# Fitting an antibody to a NEDD8-like protein: a walk around the interface

## The target and its site

Our target is ubiquitin-like protein NEDD8-like protein 1 from Dictyostelium. NEDD8 itself is a small protein that cells attach to other proteins.

Target sequence: MLVKVSIHGQEYDLEVQPTDKIQEIKSKINELNGTPVEQIHPYIAGHAMKDGTTISDYPQIVEGSKIQVRVILKSQSDNSEKSEKSGKSEKDCILM

The site centers on a helix running through target Gln23, Ser27, Glu31 and Val37, with a loop at Gly34 to Pro36 and strand residues Tyr12, Lys91 and Asp92 beside it. It mixes acidic, polar and greasy patches.

The binder is an antibody Fv. Residues are numbered sequentially along each chain.

Starting design, heavy chain then light chain: VH: QVQLQESGPGLVKPSETLSLTCTVSGSSVSKYVWHWVRQPPGKGLEGLGVIFRLGNTRYNSALMSRVTISKDNSKSQVSLKMSSLTAADTAVYYCARTGELNSMGVWGQGTTVTVSS VL: DIQMTQSPSSLSASLGDRVTISCSASQGISNYLNWYQQKPDGTVKLLIYYASRLQSGVPSRFSGSGSGTDYTLTISSLQPEDIATYYCQQANSWPRTFGGGTKLEIK

Computed backbone of the complex, before any changes:
């Protein structure tokens, strides 16, 4: 089935199966532009999609559903993302 | 069935630029991720870089100033260019398509490149 | 860069033996660990991906295990066609990095 993934306000079509595990979804997102898997945090309707679960574990996900992807970078001095209004995090993902 | 075939000059001189082509059959180039990997004689495998679906590239940090990977969807080709060759660049060169979960699922046969004056 | 340490570097075993090859990462790689077989003629194929998943067409005598930093490839009963060099590779982080290889011979 086709779903949409939203990354930094850009949408991409992603083919998924109900049996796909979330780590497989993260791998498919990595294949788009190289965003490291450990930085990929997918959400459906505000709920975190956790490793070890499958697409079918999220009944909100149907054909055309939007999965929100947060890209979280870790620094040596900060374990959390500072501000969502800054566009600088997009460049950091690409340059890695 | 997917097949990858590397082709290139075989013998090149130091300081020249290497150009290799990976010709892809049985697979889309645009829908997949492609790697270049090399193996110097008697040594292990070394990743050179990758081109993602959207055209972003990422290179081995030791080589990134000399390596360029590109693709041409209409020709079903993935290409490697490496400048400023030395004898240390003598190796077998492979292209590979990404498989499941960031693996290198399909490999070419490899092409031997010798850098010698 | 994530360093991959593979052991042993070479191994000699008899037909039918159980063979184990170890791979250790310098940091956690979250099961993004692949195993490749390189035949003597230079051909390379994927055996195991994501630590333990068997690639299609690979004989079931091959298996993978491990987590965190430590991973293992096992051949349950060594066959003549298993003469090859085996490489682990991490796919958690860029750059992708390979272990140094394990050359397997039949004695």
């Amino acid at each position: 089935m086709l779903v949409k993934v939203s990354i930094h306000g850009q949408e991409y079509d992603l083919e998924v199966q109900p049996t796909d595990k979330i780590q497989e979804i993260k791998s498919k997102i990595n294949e788009l532009n190289g965003t490291p898997v450990e930085q990929i945090h997918p959400y459906i309707a505000g709920h975190a999609m956790k490793d070890g679960t499958t697409i079918s574990d999220y009944p909100q996900i149907v054909e055309g559903s939007k999965i929100q992807v947060r890209v979280i970078l870790k620094s040596q001095s900060d374990n959390s993302e500072k501000s969502e209004k800054s566009g600088k995090s997009e460049k950091d993902c690409i340059l890695m | 069935q997917v097949q990858l075939q590397e082709s290139g000059p075989g013998l090149v001189k130091p300081s020249e630029t290497l150009s290799l082509t990976c010709t892809v059959s049985g697979s889309s180039v645009s829908k997949y991720v492609w790697h270049w990997v090399r193996q110097p004689p008697g040594k292990g495998l070394e990743g050179l870089g990758v081109i993602f679906r959207l055209g972003n590239t990422r290179y081995n940090s030791a080589l990134m100033s000399r390596v360029t990977i590109s693709k041409d969807n209409s020709k079903s080709q993935v290409s490697l260019k490496m400048s400023s060759l030395t004898a240390a660049d003598t190796a077998v060169y492979y292209c590979a398509r990404t498989g499941e979960l960031n693996s290198m699922g399909v490999w070419g046969q490899g092409t031997t490149v010798t850098v010698s004056s | 860069d994530i360093q991959m340490t593979q052991s042993p570097s070479s191994l000699s075993a008899s037909l039918g033996d159980r063979v184990t090859i170890s791979c250790s990462a310098s940091q956690g790689i979250s099961n993004y660990l692949n195993w490749y077989q390189q035949k003597p003629d230079g051909t390379v194929k994927l055996l195991i991906y994501y630590a333990s998943r068997l690639q299609s067409g690979v004989p079931s005598r091959f298996s993978g295990s491990g987590s965190g930093t430590d991973y293992t490839l096992t051949i349950s009963s060594l066959q003549p066609e298993d003469i090859a060099t085996y490489y682990c590779q991490q796919a958690n982080s860029w750059p992708r990095t390979f272990g140094g290889g394990t050359k397997l011979e039949i004695k």

At the start, heavy-chain CDR2 lies along target Glu31 to Gly34, while the light chain reaches Gln23, Glu24 and Val37. Everything here is computed, not measured: a model predicts each interface and scores it to estimate changes in binding. We compare every step with the reference, the best design so far.

## Light-chain CDR3 and CDR2

We begin with light-chain Arg96Phe. Binding to the target under this mutation is predicted to be impaired, so the reference stays. Arg96 only grazes target Asn30, and Phe96 finds no lasting partner. Perhaps a greasy ring suits this polar neighbor less well, but so slight a contact explains little, and the whole pose shifts.

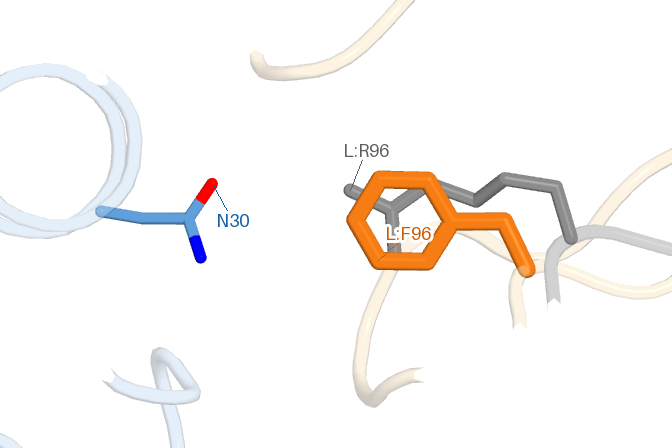
Light-chain Arg96Phe near target Asn30, with the old side chain in gray, the new one in orange and the target in blue. Dashes in these pictures mark polar contacts in a single prediction; the discussion ignores those that don't recur across predictions.

The next step combines heavy-chain Thr98Ser with light-chain Tyr50Leu and Arg96Ile. After these mutations, the model expects the binder to show a loss in affinity relative to the reference, which we keep. Tyr50 hydrogen-bonds to target Gln23; Leu50 cannot do so through its side chain, and rests against Lys21 and Glu24 instead. Heavy-chain Glu100 gains a salt bridge with target Lys28, but Asn102 loses a hydrogen bond to Ser27. The lost polar contacts may matter, though three mutations share the result.

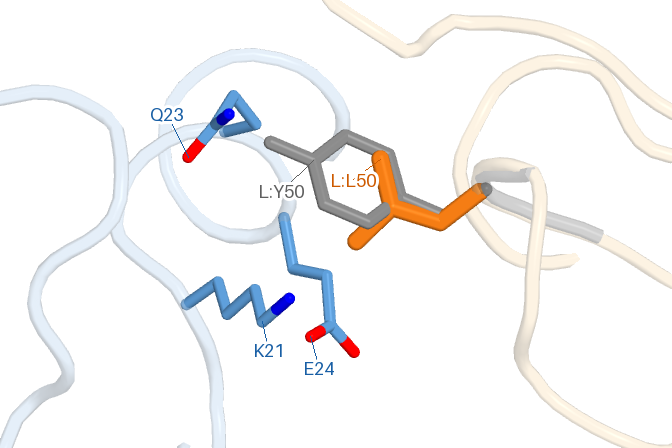
Light-chain Tyr50Leu with target Lys21, Gln23 and Glu24, the old binder laid onto the new pose.

## Heavy-chain CDR2 and its neighbors

Now heavy-chain Arg53Leu, alone. Introducing it is predicted to raise binding to the target, and Leu53 enters the reference. Both residues pair with target Glu31 through their backbones and lie against Glu31 and Leu32. A plausible reason is that leucine is the greasier partner for Leu32. The pose also shifts, bringing heavy-chain Phe52 against target Asn30 and Arg58 against Pro36.

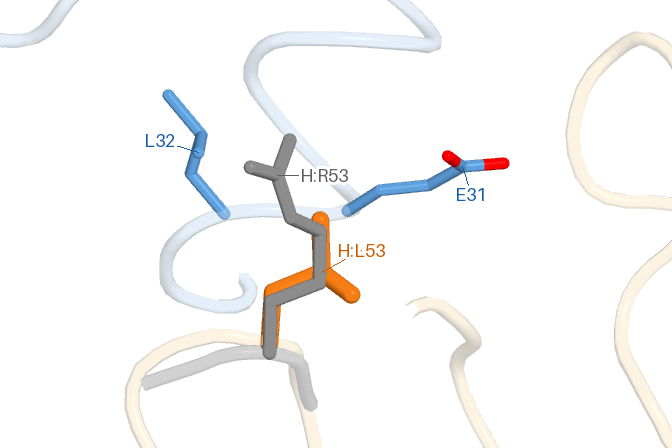
Heavy-chain Arg53Leu with target Glu31 and Leu32.

Next come heavy-chain Arg58Ser and Thr98Val with light-chain Ser93Gln. Bottom line on this trio: much poorer predicted binding, and the reference stands. The Arg58 side chain hydrogen-bonds to the backbone of target Gly34 and covers Pro36; Ser58 merely brushes Ile94. Light-chain Ser93 gives up its hydrogen bond to target Glu38, and Thr98 hardly meets the target either way. Serine is probably too short to replace arginine's reach, but the trio cannot be separated.

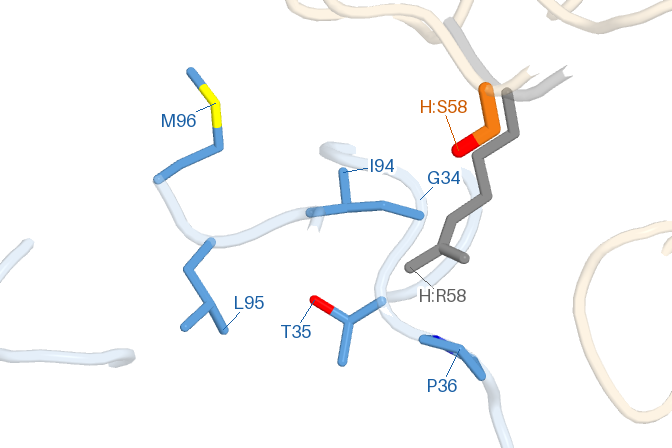
Heavy-chain Arg58Ser around target Gly34, Pro36 and Ile94.

The following step carries heavy-chain Tyr59Phe and Asn102Ser, plus light-chain Arg53Lys and Ser93Met. Binding to the target under these four is predicted to be severely impaired, so none is kept. Light-chain Arg53 has a salt bridge with target Glu24, and Lys53 holds no lasting contact. Met93 swaps a hydrogen bond to Glu38 for simple packing. Ser102 keeps its bonds to target Ser27 but loses those to Asn30, while Phe59 adds only glancing contacts. Lost polar and charged partners offer a likely explanation, without singling out one mutation.

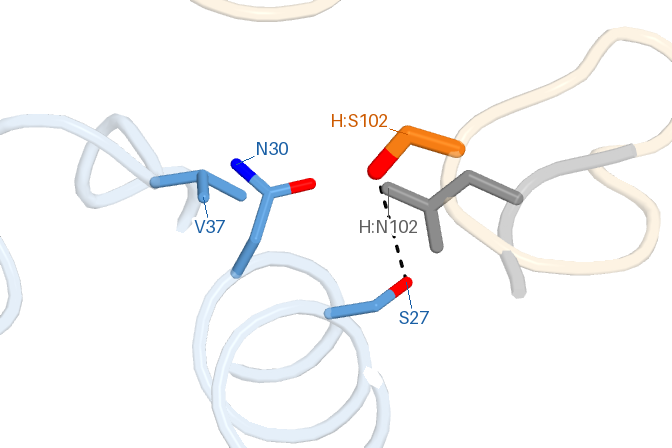
Heavy-chain Asn102Ser with target Ser27, Asn30 and Val37.

## Heavy-chain CDR1 and CDR3, light-chain CDR3

Here we take heavy-chain Val33Lys with light-chain Asn92Arg and Trp94Tyr. After these mutations, the binder is expected to show a large loss in affinity against the reference, which remains. In the reference, Val33 sits against target Glu31, Asn92 hydrogen-bonds to Glu38 through backbone and side chain, and Trp94 skims Pro36. The model finds no trustworthy arrangement for the new trio, so the contacts cannot tell us why.

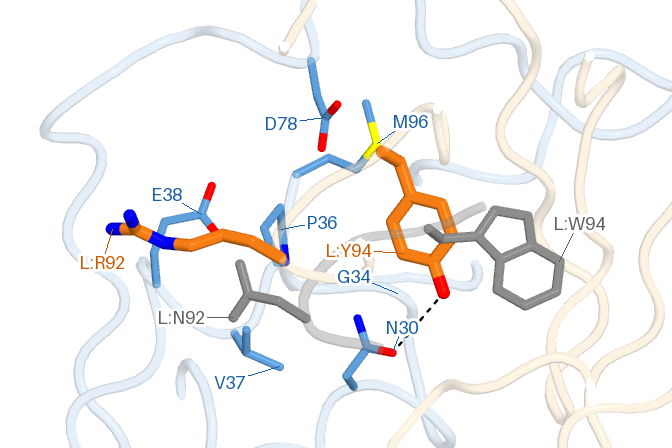
Light-chain Asn92Arg and Trp94Tyr near target Pro36, Val37 and Glu38.

Heavy-chain Thr98Asp comes alone. Introducing it is predicted to lower binding to the target sharply, and Thr98 stays. Threonine hardly meets target Glu31. Aspartate brings a negative charge toward another, so repulsion is a reasonable guess, but without a reliable pose we cannot check it.

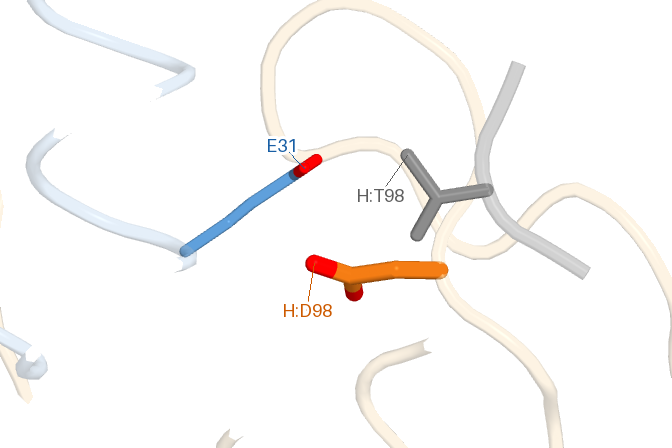
Heavy-chain Thr98Asp beside target Glu31.

Four mutations arrive next: heavy-chain Tyr59Ile and Glu100Ser, light-chain Asn92Tyr and Trp94Asp. Bottom line on the group: improved predicted binding, and all four join the reference. Tyr92 makes backbone hydrogen bonds with target Val37 and Glu38 and covers both residues; its larger ring may supply useful packing. Asp94 now rests on Pro36. Heavy-chain positions 59 and 100 lack lasting contacts before and after. Light-chain Gln27 gains a hydrogen bond to Glu38, while heavy-chain Arg58 leaves Pro36. The credit belongs to the group.

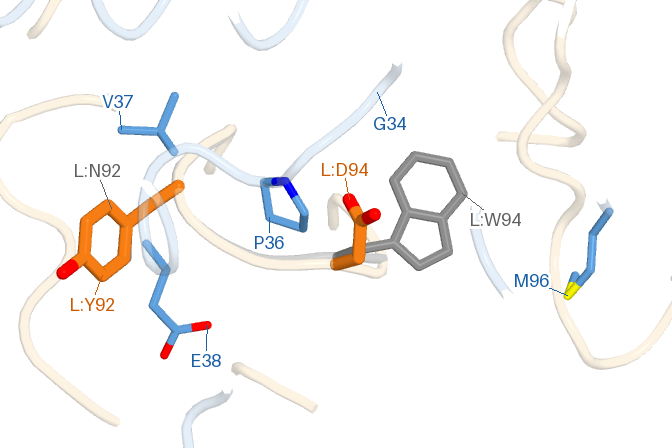
Light-chain Asn92Tyr and Trp94Asp with target Pro36, Val37 and Glu38.

## Heavy-chain CDR2 again, with CDR3

Heavy-chain Leu53Arg puts the original residue back into the newer background. Binding to the target under this reversal is predicted to be impaired, so Leu53 stays. The listed contacts with target Glu31 and Leu32 are the same for both residues, so they do not explain the gap. The greasy match to Leu32 remains a reasonable inference, now seen from both directions.

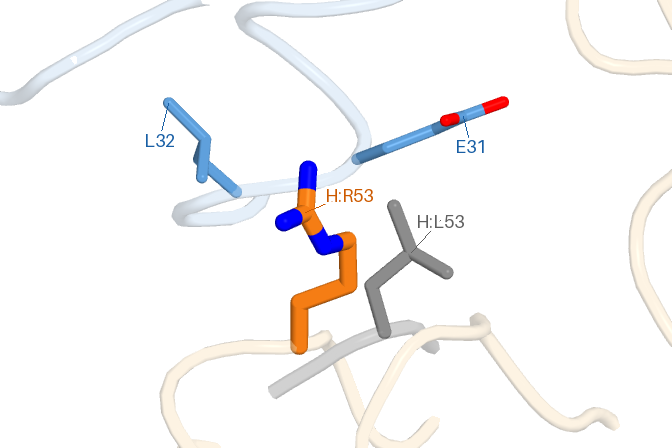
Heavy-chain Leu53Arg with target Glu31 and Leu32.

We then combine heavy-chain Arg58Lys, Thr98Asp and Asn102Ser. After these mutations, the binder is predicted to show a gain in affinity over the reference, and all three are carried forward. Lys58 keeps the side-chain hydrogen bond to the Gly34 backbone and also settles against target Gly34 and Asp92, where its positive charge may help. Ser102 retains its hydrogen bonds to Ser27. Asp98 sits near the like-charged Glu31, so its earlier failure alone does not carry over to this company.

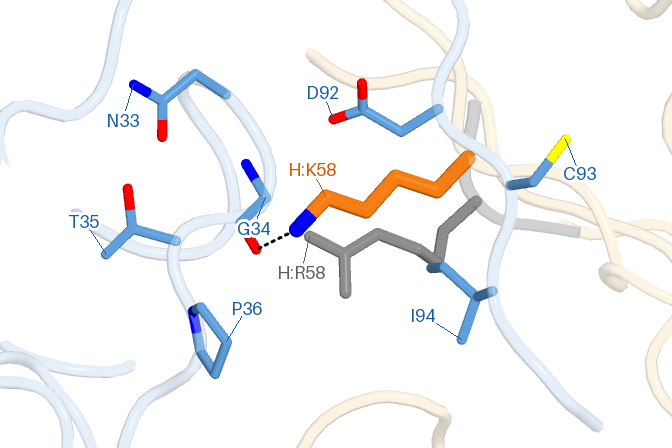
Heavy-chain Arg58Lys around target Gly34, Pro36 and Asp92.

Heavy-chain Phe52Tyr follows. Introducing it is predicted to leave binding to the target intact, with no gain to displace the reference. Either ring lies against target Glu31, Asn33 and Gly34. Both are aromatic and similar in size, which probably accounts for the tie.

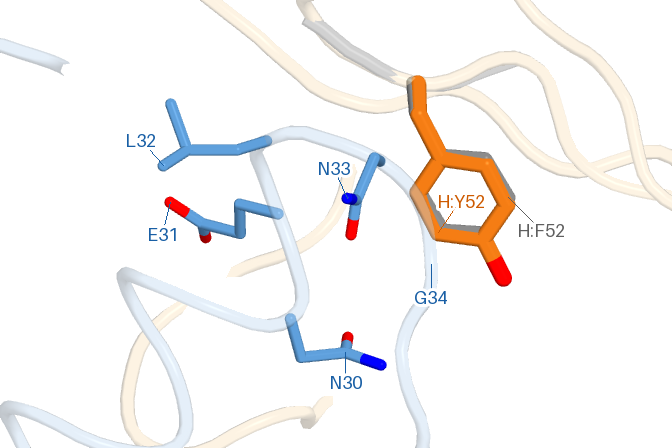
Heavy-chain Phe52Tyr with target Glu31, Asn33 and Gly34.

Next, heavy-chain Val33Ile, Thr57Ile and Leu101Ile together. Bottom line on the trio: poorer predicted binding, and the reference holds. Ile33 still meets target Glu31, and Ile57 gains backbone hydrogen bonding with Asp92. Ile101 stays against Glu24 but leaves Gln23, a loss that may contribute.

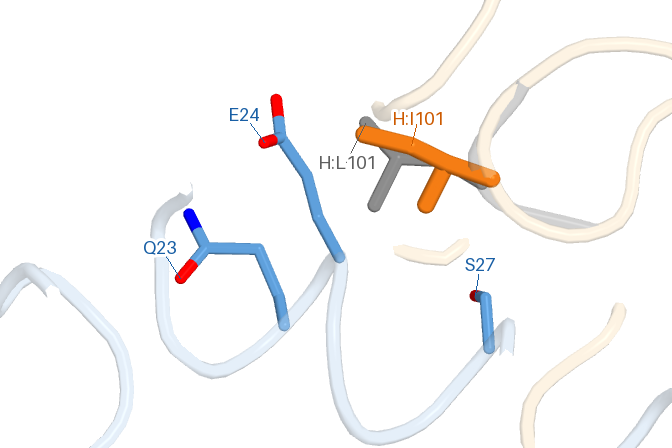
Heavy-chain Leu101Ile with target Gln23, Glu24 and Ser27.

Heavy-chain Thr57Ile is now tested by itself. Binding to the target under this mutation is predicted to be preserved, and the reference keeps Thr57. Threonine only skims target Lys91 and Asp92, and isoleucine holds nothing lasting, so little is at stake. On its own, then, this change does not account for the previous trio's loss.

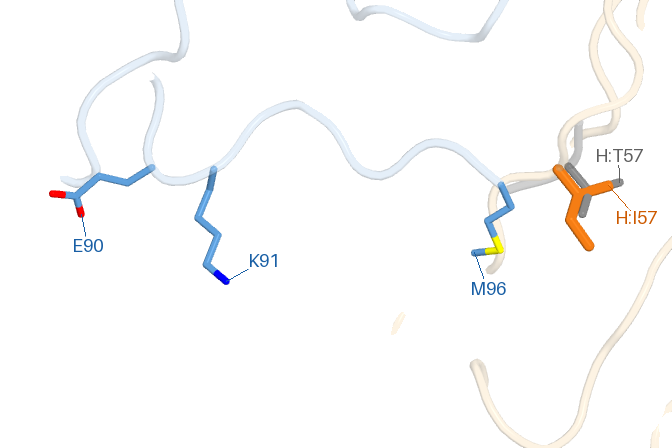
Heavy-chain Thr57Ile near target Glu90, Lys91 and Met96.

## Both chains at the rim

This step joins heavy-chain Leu54Thr and Lys58Arg with light-chain Gln27Gly and Tyr32Asp. After these mutations, the binder is expected to show a large loss in affinity relative to the reference, which is unchanged. Leu54 covers target Tyr12 and Leu32, Lys58 holds Gly34, Gln27 bonds to Glu38, and Tyr32 reaches Gln23 and Val37. No dependable pose emerges for the replacements. Losing the bulk of Leu54 and Tyr32 is one plausible cause.

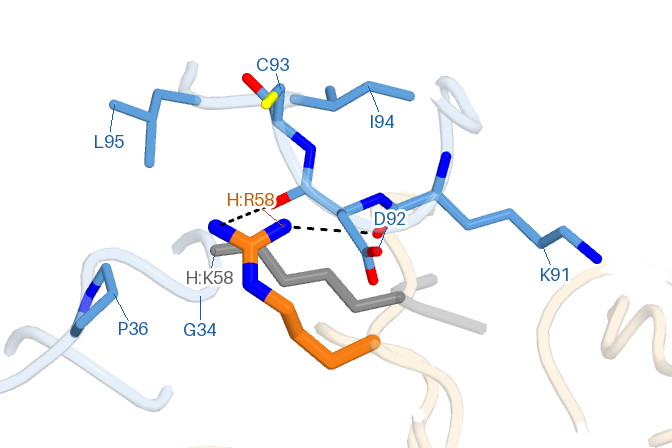
Heavy-chain Lys58Arg around target Gly34, Pro36 and Asp92.

We turn to heavy-chain Ile59Leu with light-chain Gln27Glu and Pro95Ile. Introducing them is predicted to lower binding to the target greatly, so the reference stays. Glu27 replaces a hydrogen bond to target Glu38 with a nearby matching charge, probably unfavorable, despite a new salt bridge to Lys74. Leu59 and Ile95 both gain contacts near Ile94, yet light-chain Ser93 loses its bond to Glu38.

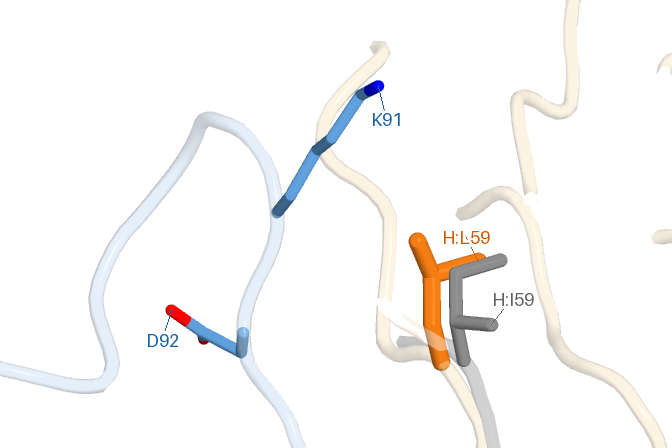
Heavy-chain Ile59Leu with target Lys91 and Asp92.

The overall best is therefore the reference set by heavy-chain Lys58, Asp98 and Ser102, on top of the earlier gains. It is predicted to bind far more strongly than the start.

Final design, heavy chain then light chain: VH: QVQLQESGPGLVKPSETLSLTCTVSGSSVSKYVWHWVRQPPGKGLEGLGVIFLLGNTKINSALMSRVTISKDNSKSQVSLKMSSLTAADTAVYYCARDGSLSSMGVWGQGTTVTVSS VL: DIQMTQSPSSLSASLGDRVTISCSASQGISNYLNWYQQKPDGTVKLLIYYASRLQSGVPSRFSGSGSGTDYTLTISSLQPEDIATYYCQQAYSDPRTFGGGTKLEIK

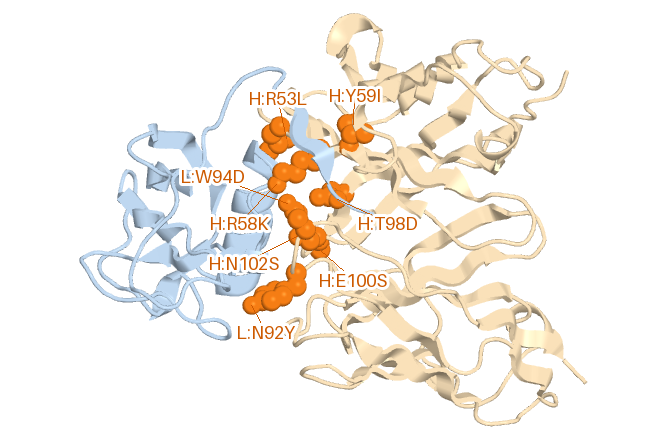
The whole final complex, target pale blue and binder pale orange, with side chains that differ from the start as orange spheres.

## What this target wants from a binder

The predictions favor a greasy heavy-chain ridge along target Glu31 to Gly34. Leucine at position 53 has the clearest support, tested alone in both directions. Position 52 accepts Phe or Tyr. Leu54, Val33 and Leu101 also line this surface, though their replacements were tested only in groups.

At heavy-chain position 58, they favor a long, positive side chain that reaches the Gly34 backbone. Lysine sits in the best design, and serine appears only in a losing group.

On the light chain, they favor Tyr92 against Val37 and Glu38, Tyr32 near Gln23 and Val37, Arg53 opposite Glu24, and small, polar Ser93 beside Glu38. These remain group-level hints. Arg96 is firmer, since Phe fails there alone.

What to avoid is chiefly added negative charge beside the target's glutamates, as with light-chain Glu27. Heavy-chain Asp98 keeps that rule honest: predicted harmful alone, it belongs to the best design when combined with Lys58 and Ser102. Context matters, and whether any of these antibodies truly binds is still unknown.